Designing a nanobody against phosphoribosyl-AMP cyclohydrolase

A histidine on one strand of the target, phosphoribosyl-AMP cyclohydrolase, marks this site: a tryptophan, a methionine and a tyrosine of the starting nanobody all gather around it. All structures and binding outcomes here are computed, not measured in the lab.

Target sequence: MSSNAKWLNKVKWDEHGLVPVIAQEVGTNDVLMFAWMNRDALAKTIETGEAIYWSRSRKKLWHKGEESGHTQKVHEVRLDCDEDVVLLKVEQVGKIACHTGRHSCFFQKFEGGAKDGDWETVEPVLKNPETIYK

Starting nanobody: EVQLVESGGGLVQAGGSLRLFCAASGFSISNYVLAWLRQAPGKRREWVAMIASTGITYYADSVKDRFTISRDNAKNTVSLQMNSLKPEDTAIYFCAAKTPRILKTIPYEEHWGQGTQVTVSS

Numbering is sequential along each chain and follows no antibody scheme. The histidine is target His63. Nearby, the binder's CDR2 lies against a target helix carrying Lys44, Glu47 and Thr48, while CDR3 reaches a target strand running from Lys73 to Val77. Each design is made from the best one so far, called the parent, and compared with it.

The first design changes binder isoleucine 56 to phenylalanine in CDR2, where the isoleucine rests against target Glu47. Were the binder to take on this substitution, the predicted result would be a large loss of binding. No reliable pose emerges, and one possibility is that the ring is too bulky to lie beside the helix.

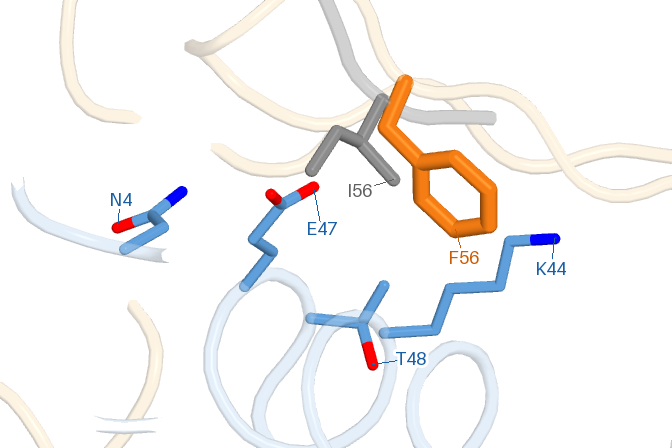
Isoleucine 56 to phenylalanine near target Lys44, Glu47 and Thr48, with the old side chain gray, the new one orange and target residues blue. Dashes in these pictures mark polar contacts in a single prediction; the text follows the consensus of the predictions, so the two can differ.

The next substitution is tyrosine 58 to tryptophan. This CDR2 tyrosine touches target Ile52, Leu61 and His63, and hydrogen bonds to Glu66 and the His63 backbone. Predicted verdict: a loss. Tryptophan contacts target Ile52, His63 and Glu66 but makes neither hydrogen bond, and binder Trp47 loses its backbone bond to Glu66. A larger ring apparently cannot make up for the missing hydroxyl.

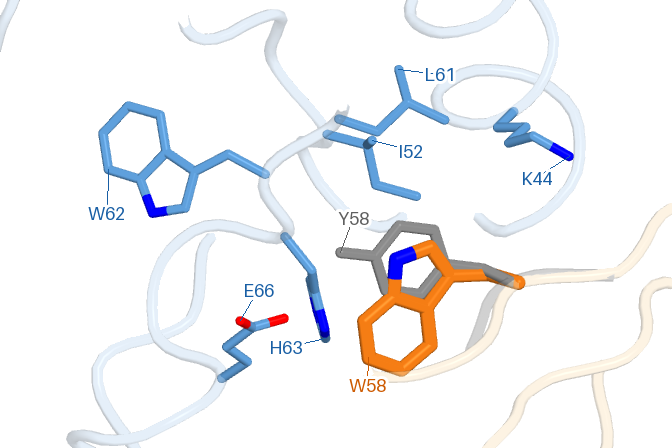
Tyrosine 58 to tryptophan, with target Ile52, Leu61, His63 and Glu66.

Isoleucine 56 to glutamine replaces the binder's aliphatic contact with target Glu47. Against the parent, the computed outcome is a large loss. The binder cannot be placed with confidence, perhaps because a polar amide covers the helix surface less well than a hydrocarbon.

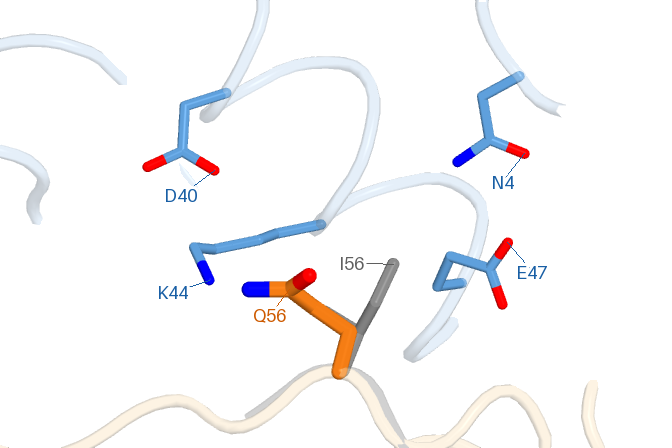
Isoleucine 56 to glutamine, laid onto the parent's pose near target Lys44 and Glu47.

In CDR3, proline 100 to isoleucine alters a residue that only grazes target Glu47 and Gly49. Were the binder to adopt it, binding would be expected to fall sharply. No dependable complex results. The proline's sparse contacts do not explain this, though its rigid ring may help shape the loop.

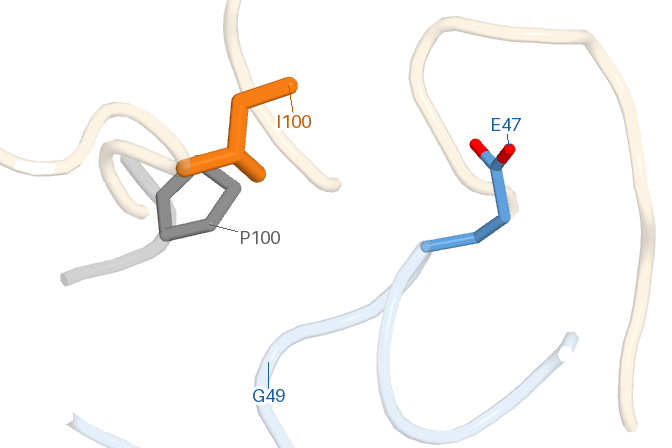
Proline 100 to isoleucine, overlaid on the parent's pose beside target Glu47 and Gly49.

One design pairs tyrosine 58 to tryptophan with arginine 101 to leucine. The tyrosine bonds to target His63 and Glu66, while the CDR3 arginine lies on target His75, forms a salt bridge with Glu91 and sits near the like charge of Lys73. Modelled verdict: a loss. Binder Trp58 again lacks the hydrogen bonds, and Leu101 keeps only the His75 contact. The tryptophan loses by itself too, so the leucine's effect is unclear.

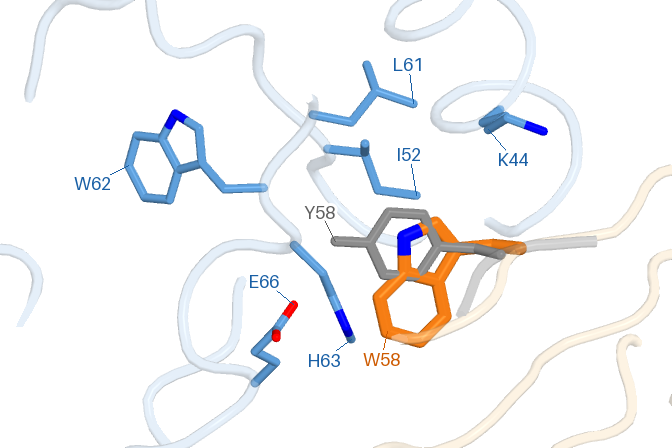
Tyrosine 58 to tryptophan in the paired design, with target Lys44, Ile52, His63 and Glu66.

Glutamate 110 to arginine reverses the charge of a CDR3 residue that forms a salt bridge with target Lys73. Relative to the parent, the predicted outcome is a large loss. The pose becomes uncertain, plausibly because attraction to the lysine turns into repulsion.

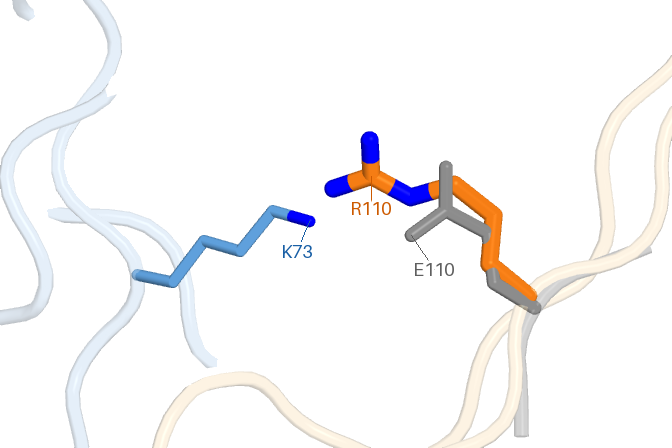
Glutamate 110 to arginine, laid onto the parent's pose beside target Lys73.

Methionine 50 to histidine comes together with tyrosine 58 to threonine. Both CDR2 residues lean on target His63, and the methionine also meets target Thr48 and Glu50. Were the binder to carry both, the modelled result would be much weaker binding. There is no trustworthy pose. The pair probably disrupts the packing around His63, but their shares cannot be separated.

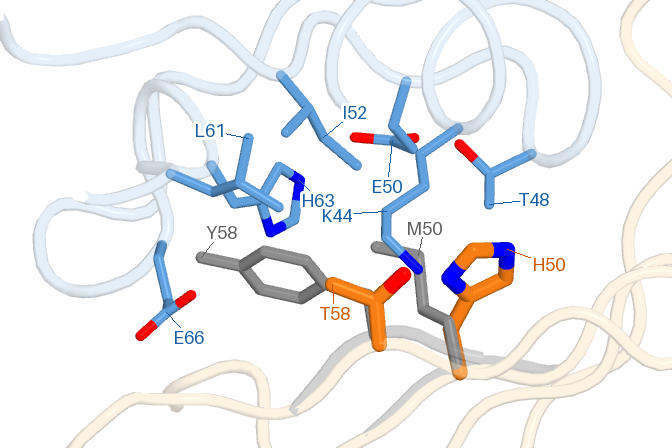
Methionine 50 to histidine and tyrosine 58 to threonine on the parent's pose, with target Glu50, Ile52, His63 and Glu66.

Threonine 54 to valine changes a CDR2 residue that both touches and hydrogen bonds to target Glu47. Computed verdict: a loss. Valine still rests on Glu47, and binder Ile56 gains contact with target Ala43 and Lys44, but the hydrogen bond is gone. Since valine is nearly the same shape as threonine, the hydroxyl is the likely difference.

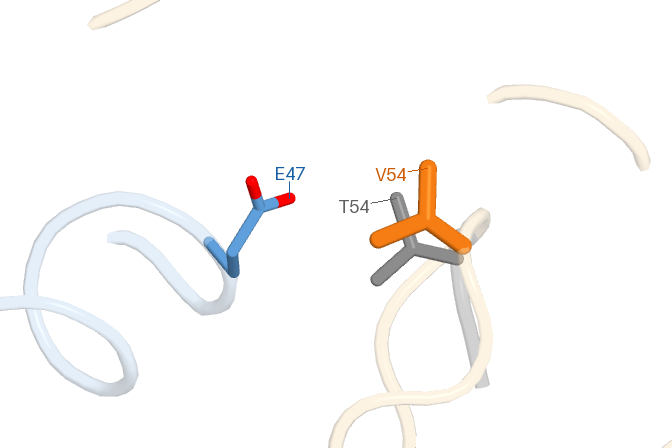
Threonine 54 to valine, beside target Glu47.

Methionine 50 to glutamine alters the binder side chain lying among target Thr48, Glu50 and His63. With the parent as reference, the expected outcome is a large loss of binding. No convincing pose is found. Glutamine has a similar length, which suggests that methionine's nonpolar character matters here.

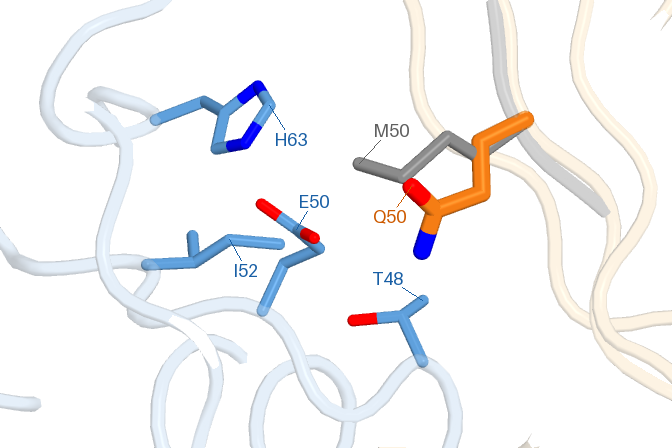
Methionine 50 to glutamine, overlaid on the parent's pose with target Thr48, Glu50 and His63.

Another design combines methionine 50 to tyrosine, at the contact with target His63, and arginine 101 to lysine, at the contact with target His75 and Glu91. Were the binder to take on the pair, predicted binding would drop steeply. The complex is too uncertain to read. Tyrosine may crowd the methionine's space, although the lysine could also contribute.

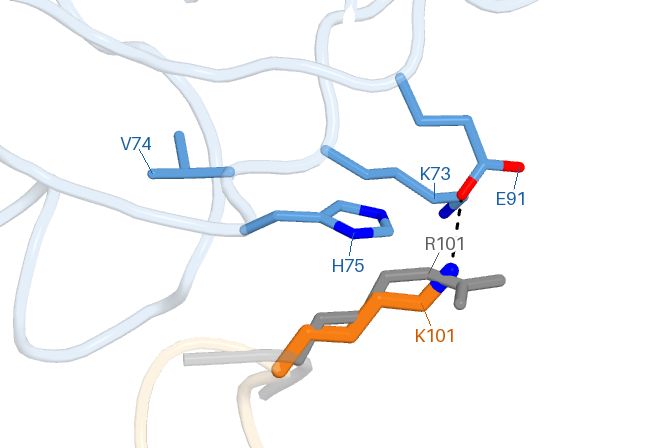
Arginine 101 to lysine, with target Lys73, His75 and Glu91.

Arginine 101 to glutamate flips the binder charge that sits by target His75, near both Lys73 and Glu91. Predicted verdict: a large loss. The binder has no reliable placement. An acid might suit Lys73, but it would give up the salt bridge and probably repel Glu91.

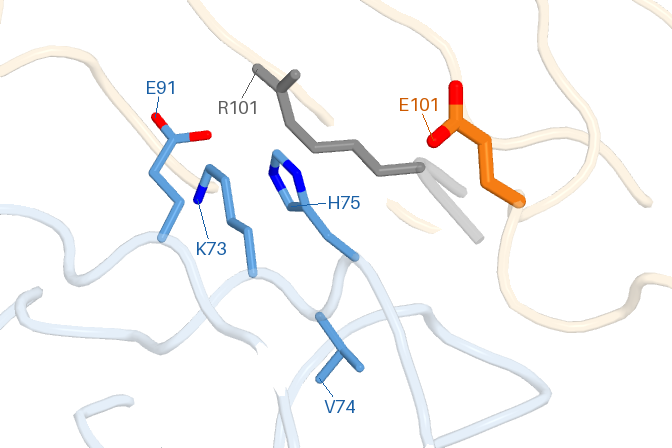
Arginine 101 to glutamate, with target Lys73, His75 and Glu91.

Arginine 101 to tyrosine puts a neutral ring in place of the same side chain, with its contact to target His75 and its bridge to Glu91. Compared with the parent, the computed outcome is a gain. Binder Tyr101 stays on His75, and its neighbour Ile102 now reaches target Ile46. The ring likely preserves packing while removing the repulsion from target Lys73. This design becomes the parent.

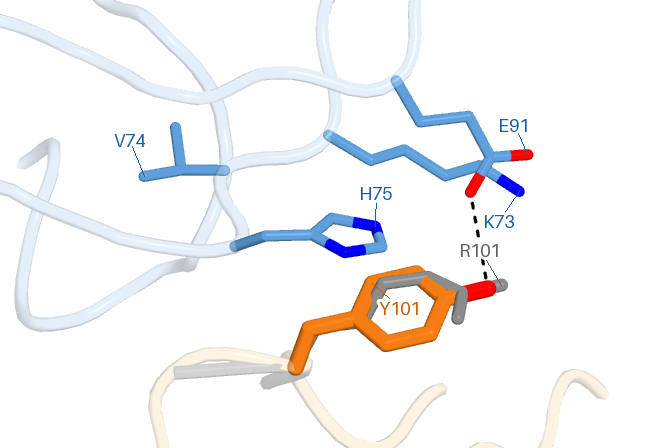
Arginine 101 to tyrosine, with target Lys73, His75 and Glu91.

Lysine 98 to tryptophan and tyrosine 108 to arginine are made together in CDR3. The lysine forms a salt bridge with target Glu50, and the tyrosine hydrogen bonds to target Lys73. Were the binder to adopt both, the predicted result would be improved binding. Binder Trp98 lies against Glu50 and hydrogen bonds to the backbone of target Thr48, whereas Arg108 sits near the like charge of Lys73. Binder Pro100 and Tyr101 gain contact with target Thr48 and Val74 respectively, and binder Tyr58 leaves target Leu61. The tryptophan's contacts look more favorable than the arginine's, but neither substitution is tested alone. Both are carried forward.

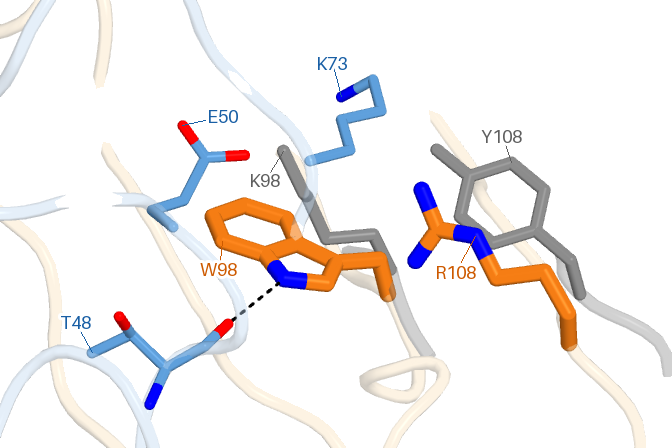
Lysine 98 to tryptophan and tyrosine 108 to arginine, with target Thr48, Glu50 and Lys73.

Tyrosine 101 to glutamine is paired with arginine 108 to tyrosine. In the new parent, Tyr101 touches target Val74 and His75 and hydrogen bonds to Glu91, while Arg108 is near target Lys73. Modelled verdict: a large loss. Binder Gln101 holds only His75, although Tyr108 regains its bond to Lys73 and contacts appear elsewhere, including a backbone bond between binder Arg44 and target Lys134. Losing the ring at 101 may be costly, but so may the reversion at 108.

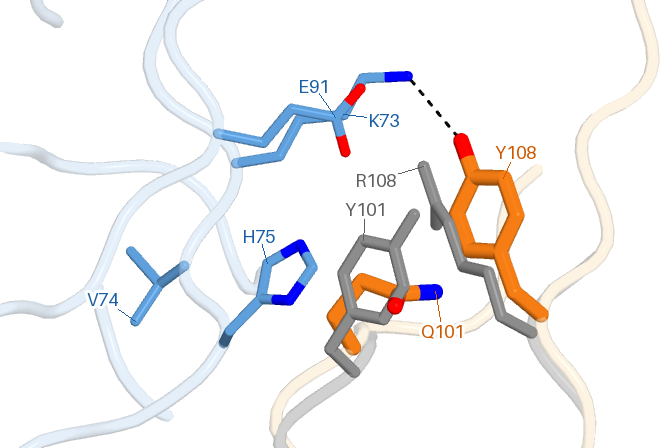
Tyrosine 101 to glutamine and arginine 108 to tyrosine, with target Lys73, Val74, His75 and Glu91.

Threonine 54 to methionine and proline 100 to isoleucine replace the binder's hydrogen bond partner for target Glu47 and a contact with target Thr48. Set against the parent, the predicted outcome is a loss. Met54 only brushes target Met1 and Glu47, and Ile100 settles on target Gly49. Binder Trp47 and Tyr101 lose touch with target Glu50 and Val74 respectively. A missing hydroxyl and an altered loop would both fit the earlier results at these positions.

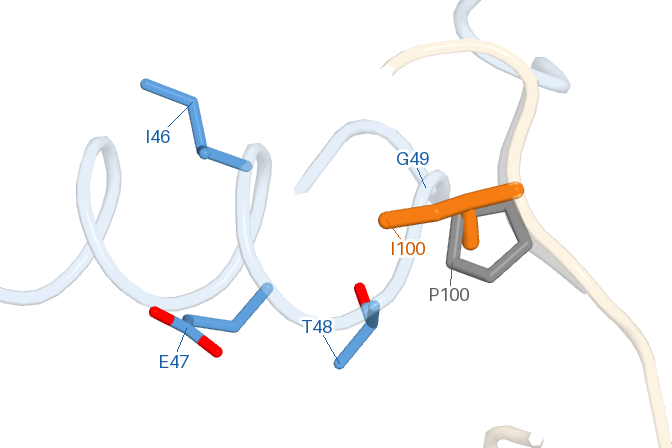
Proline 100 to isoleucine, with target Ile46, Glu47, Thr48 and Gly49.

Valine 33 to asparagine, in CDR1, accompanies proline 100 to leucine. Both original residues rest on target Thr48. Were the binder to accept these substitutions, the expected result would be a large loss of binding. No pose is credible enough to inspect. Less nonpolar cover for Thr48, a looser CDR3 or both could be responsible.

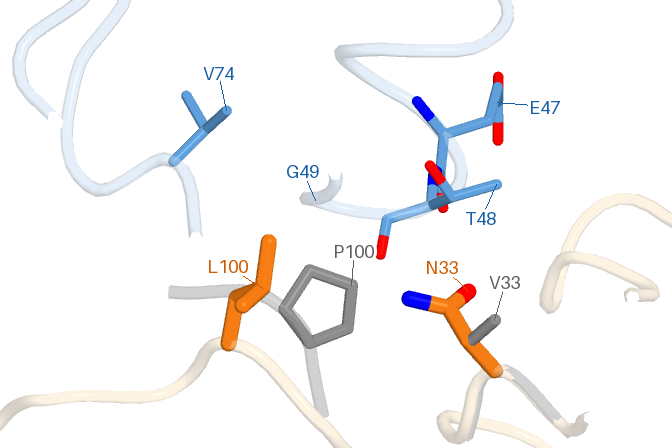
Valine 33 to asparagine and proline 100 to leucine on the parent's pose, with target Glu47, Thr48, Gly49 and Val74.

Isoleucine 56 to lysine is combined with arginine 108 to tyrosine. The isoleucine now touches target Lys44 as well as Glu47, and the arginine is close to target Lys73. Computed verdict: a large loss. Binder Lys56 keeps both helix contacts, Tyr108 hardly reaches Lys73, and binder Arg44 gains a bond to the backbone of target Ser68. These contacts do not explain so large a drop, though a positive charge beside target Lys44 may be unwelcome.

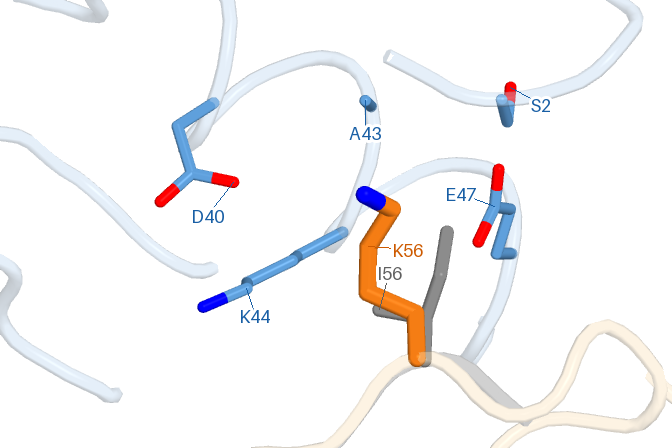
Isoleucine 56 to lysine, with target Asp40, Ala43, Lys44 and Glu47.

Isoleucine 56 to leucine is made with tyrosine 101 to phenylalanine. The isoleucine lies on target Lys44 and Glu47, and the tyrosine touches target Val74 and His75 and bonds to Glu91. With the parent as the point of comparison, the predicted outcome is a gain. Leu56 keeps the same helix contacts, while Phe101 nestles among target Ile46, Gly49, Val74, His75, Glu76 and Val77. Binder Ile106 meets target His75 and binder Arg108 forms a salt bridge with target Glu50, while binder Pro100 and Ile102 release target Thr48 and Ile46. Without its hydroxyl, the ring may sit more deeply between helix and strand, though the leucine's share is unknown. Both substitutions are kept.

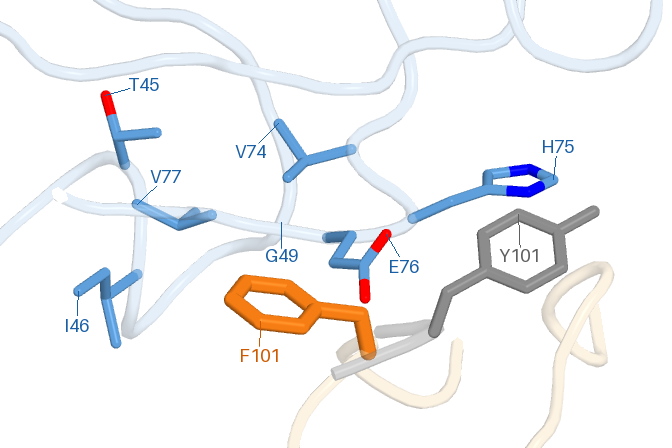
Tyrosine 101 to phenylalanine, with target Ile46, Gly49, Val74, His75, Glu76 and Val77.

This last design is the best overall, with a confidently modelled interface and far better predicted binding than the start. It carries isoleucine 56 to leucine, lysine 98 to tryptophan, arginine 101 to phenylalanine and tyrosine 108 to arginine.

Final nanobody: EVQLVESGGGLVQAGGSLRLFCAASGFSISNYVLAWLRQAPGKRREWVAMIASTGLTYYADSVKDRFTISRDNAKNTVSLQMNSLKPEDTAIYFCAAWTPFILKTIPREEHWGQGTQVTVSS

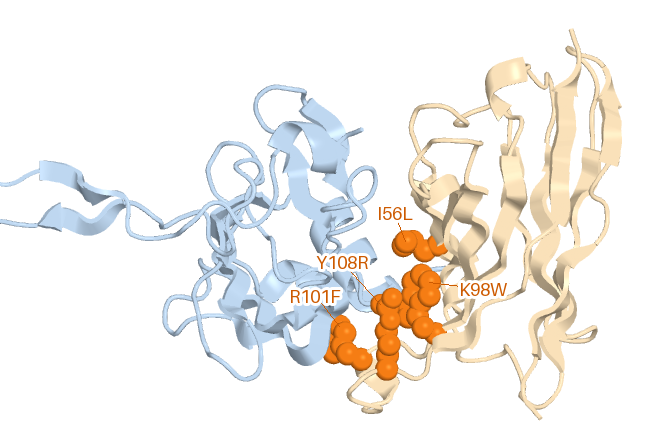
The whole final complex, with the target pale blue, the binder pale orange and the side chains that differ from the start as orange spheres.

Around target His63, the predictions favor keeping binder Met50 for nonpolar packing and Tyr58 for its ring and hydrogen bonds. Framework Trp47 completes that cluster, and binder Asp61 pairs with target Lys60, though neither is varied. Along the target helix, the favored binder residues are a small hydrogen bond donor, threonine, at 54 and an aliphatic leucine or isoleucine at 56. Binder Val33 stays against target Thr48.

In CDR3, the predictions favor a neutral aromatic ring at 101, proline at 100, and an acid at 110 facing target Lys73. Binder Trp98 and Arg108, which both end up at target Glu50, are supported as a pair. The changes to avoid, by these predictions, are removing the hydrogen bonds at binder positions 54 and 58, placing an aromatic or polar side chain at 56, making 50 polar, replacing the proline at 100, and reversing the starting charge at 101 or 110.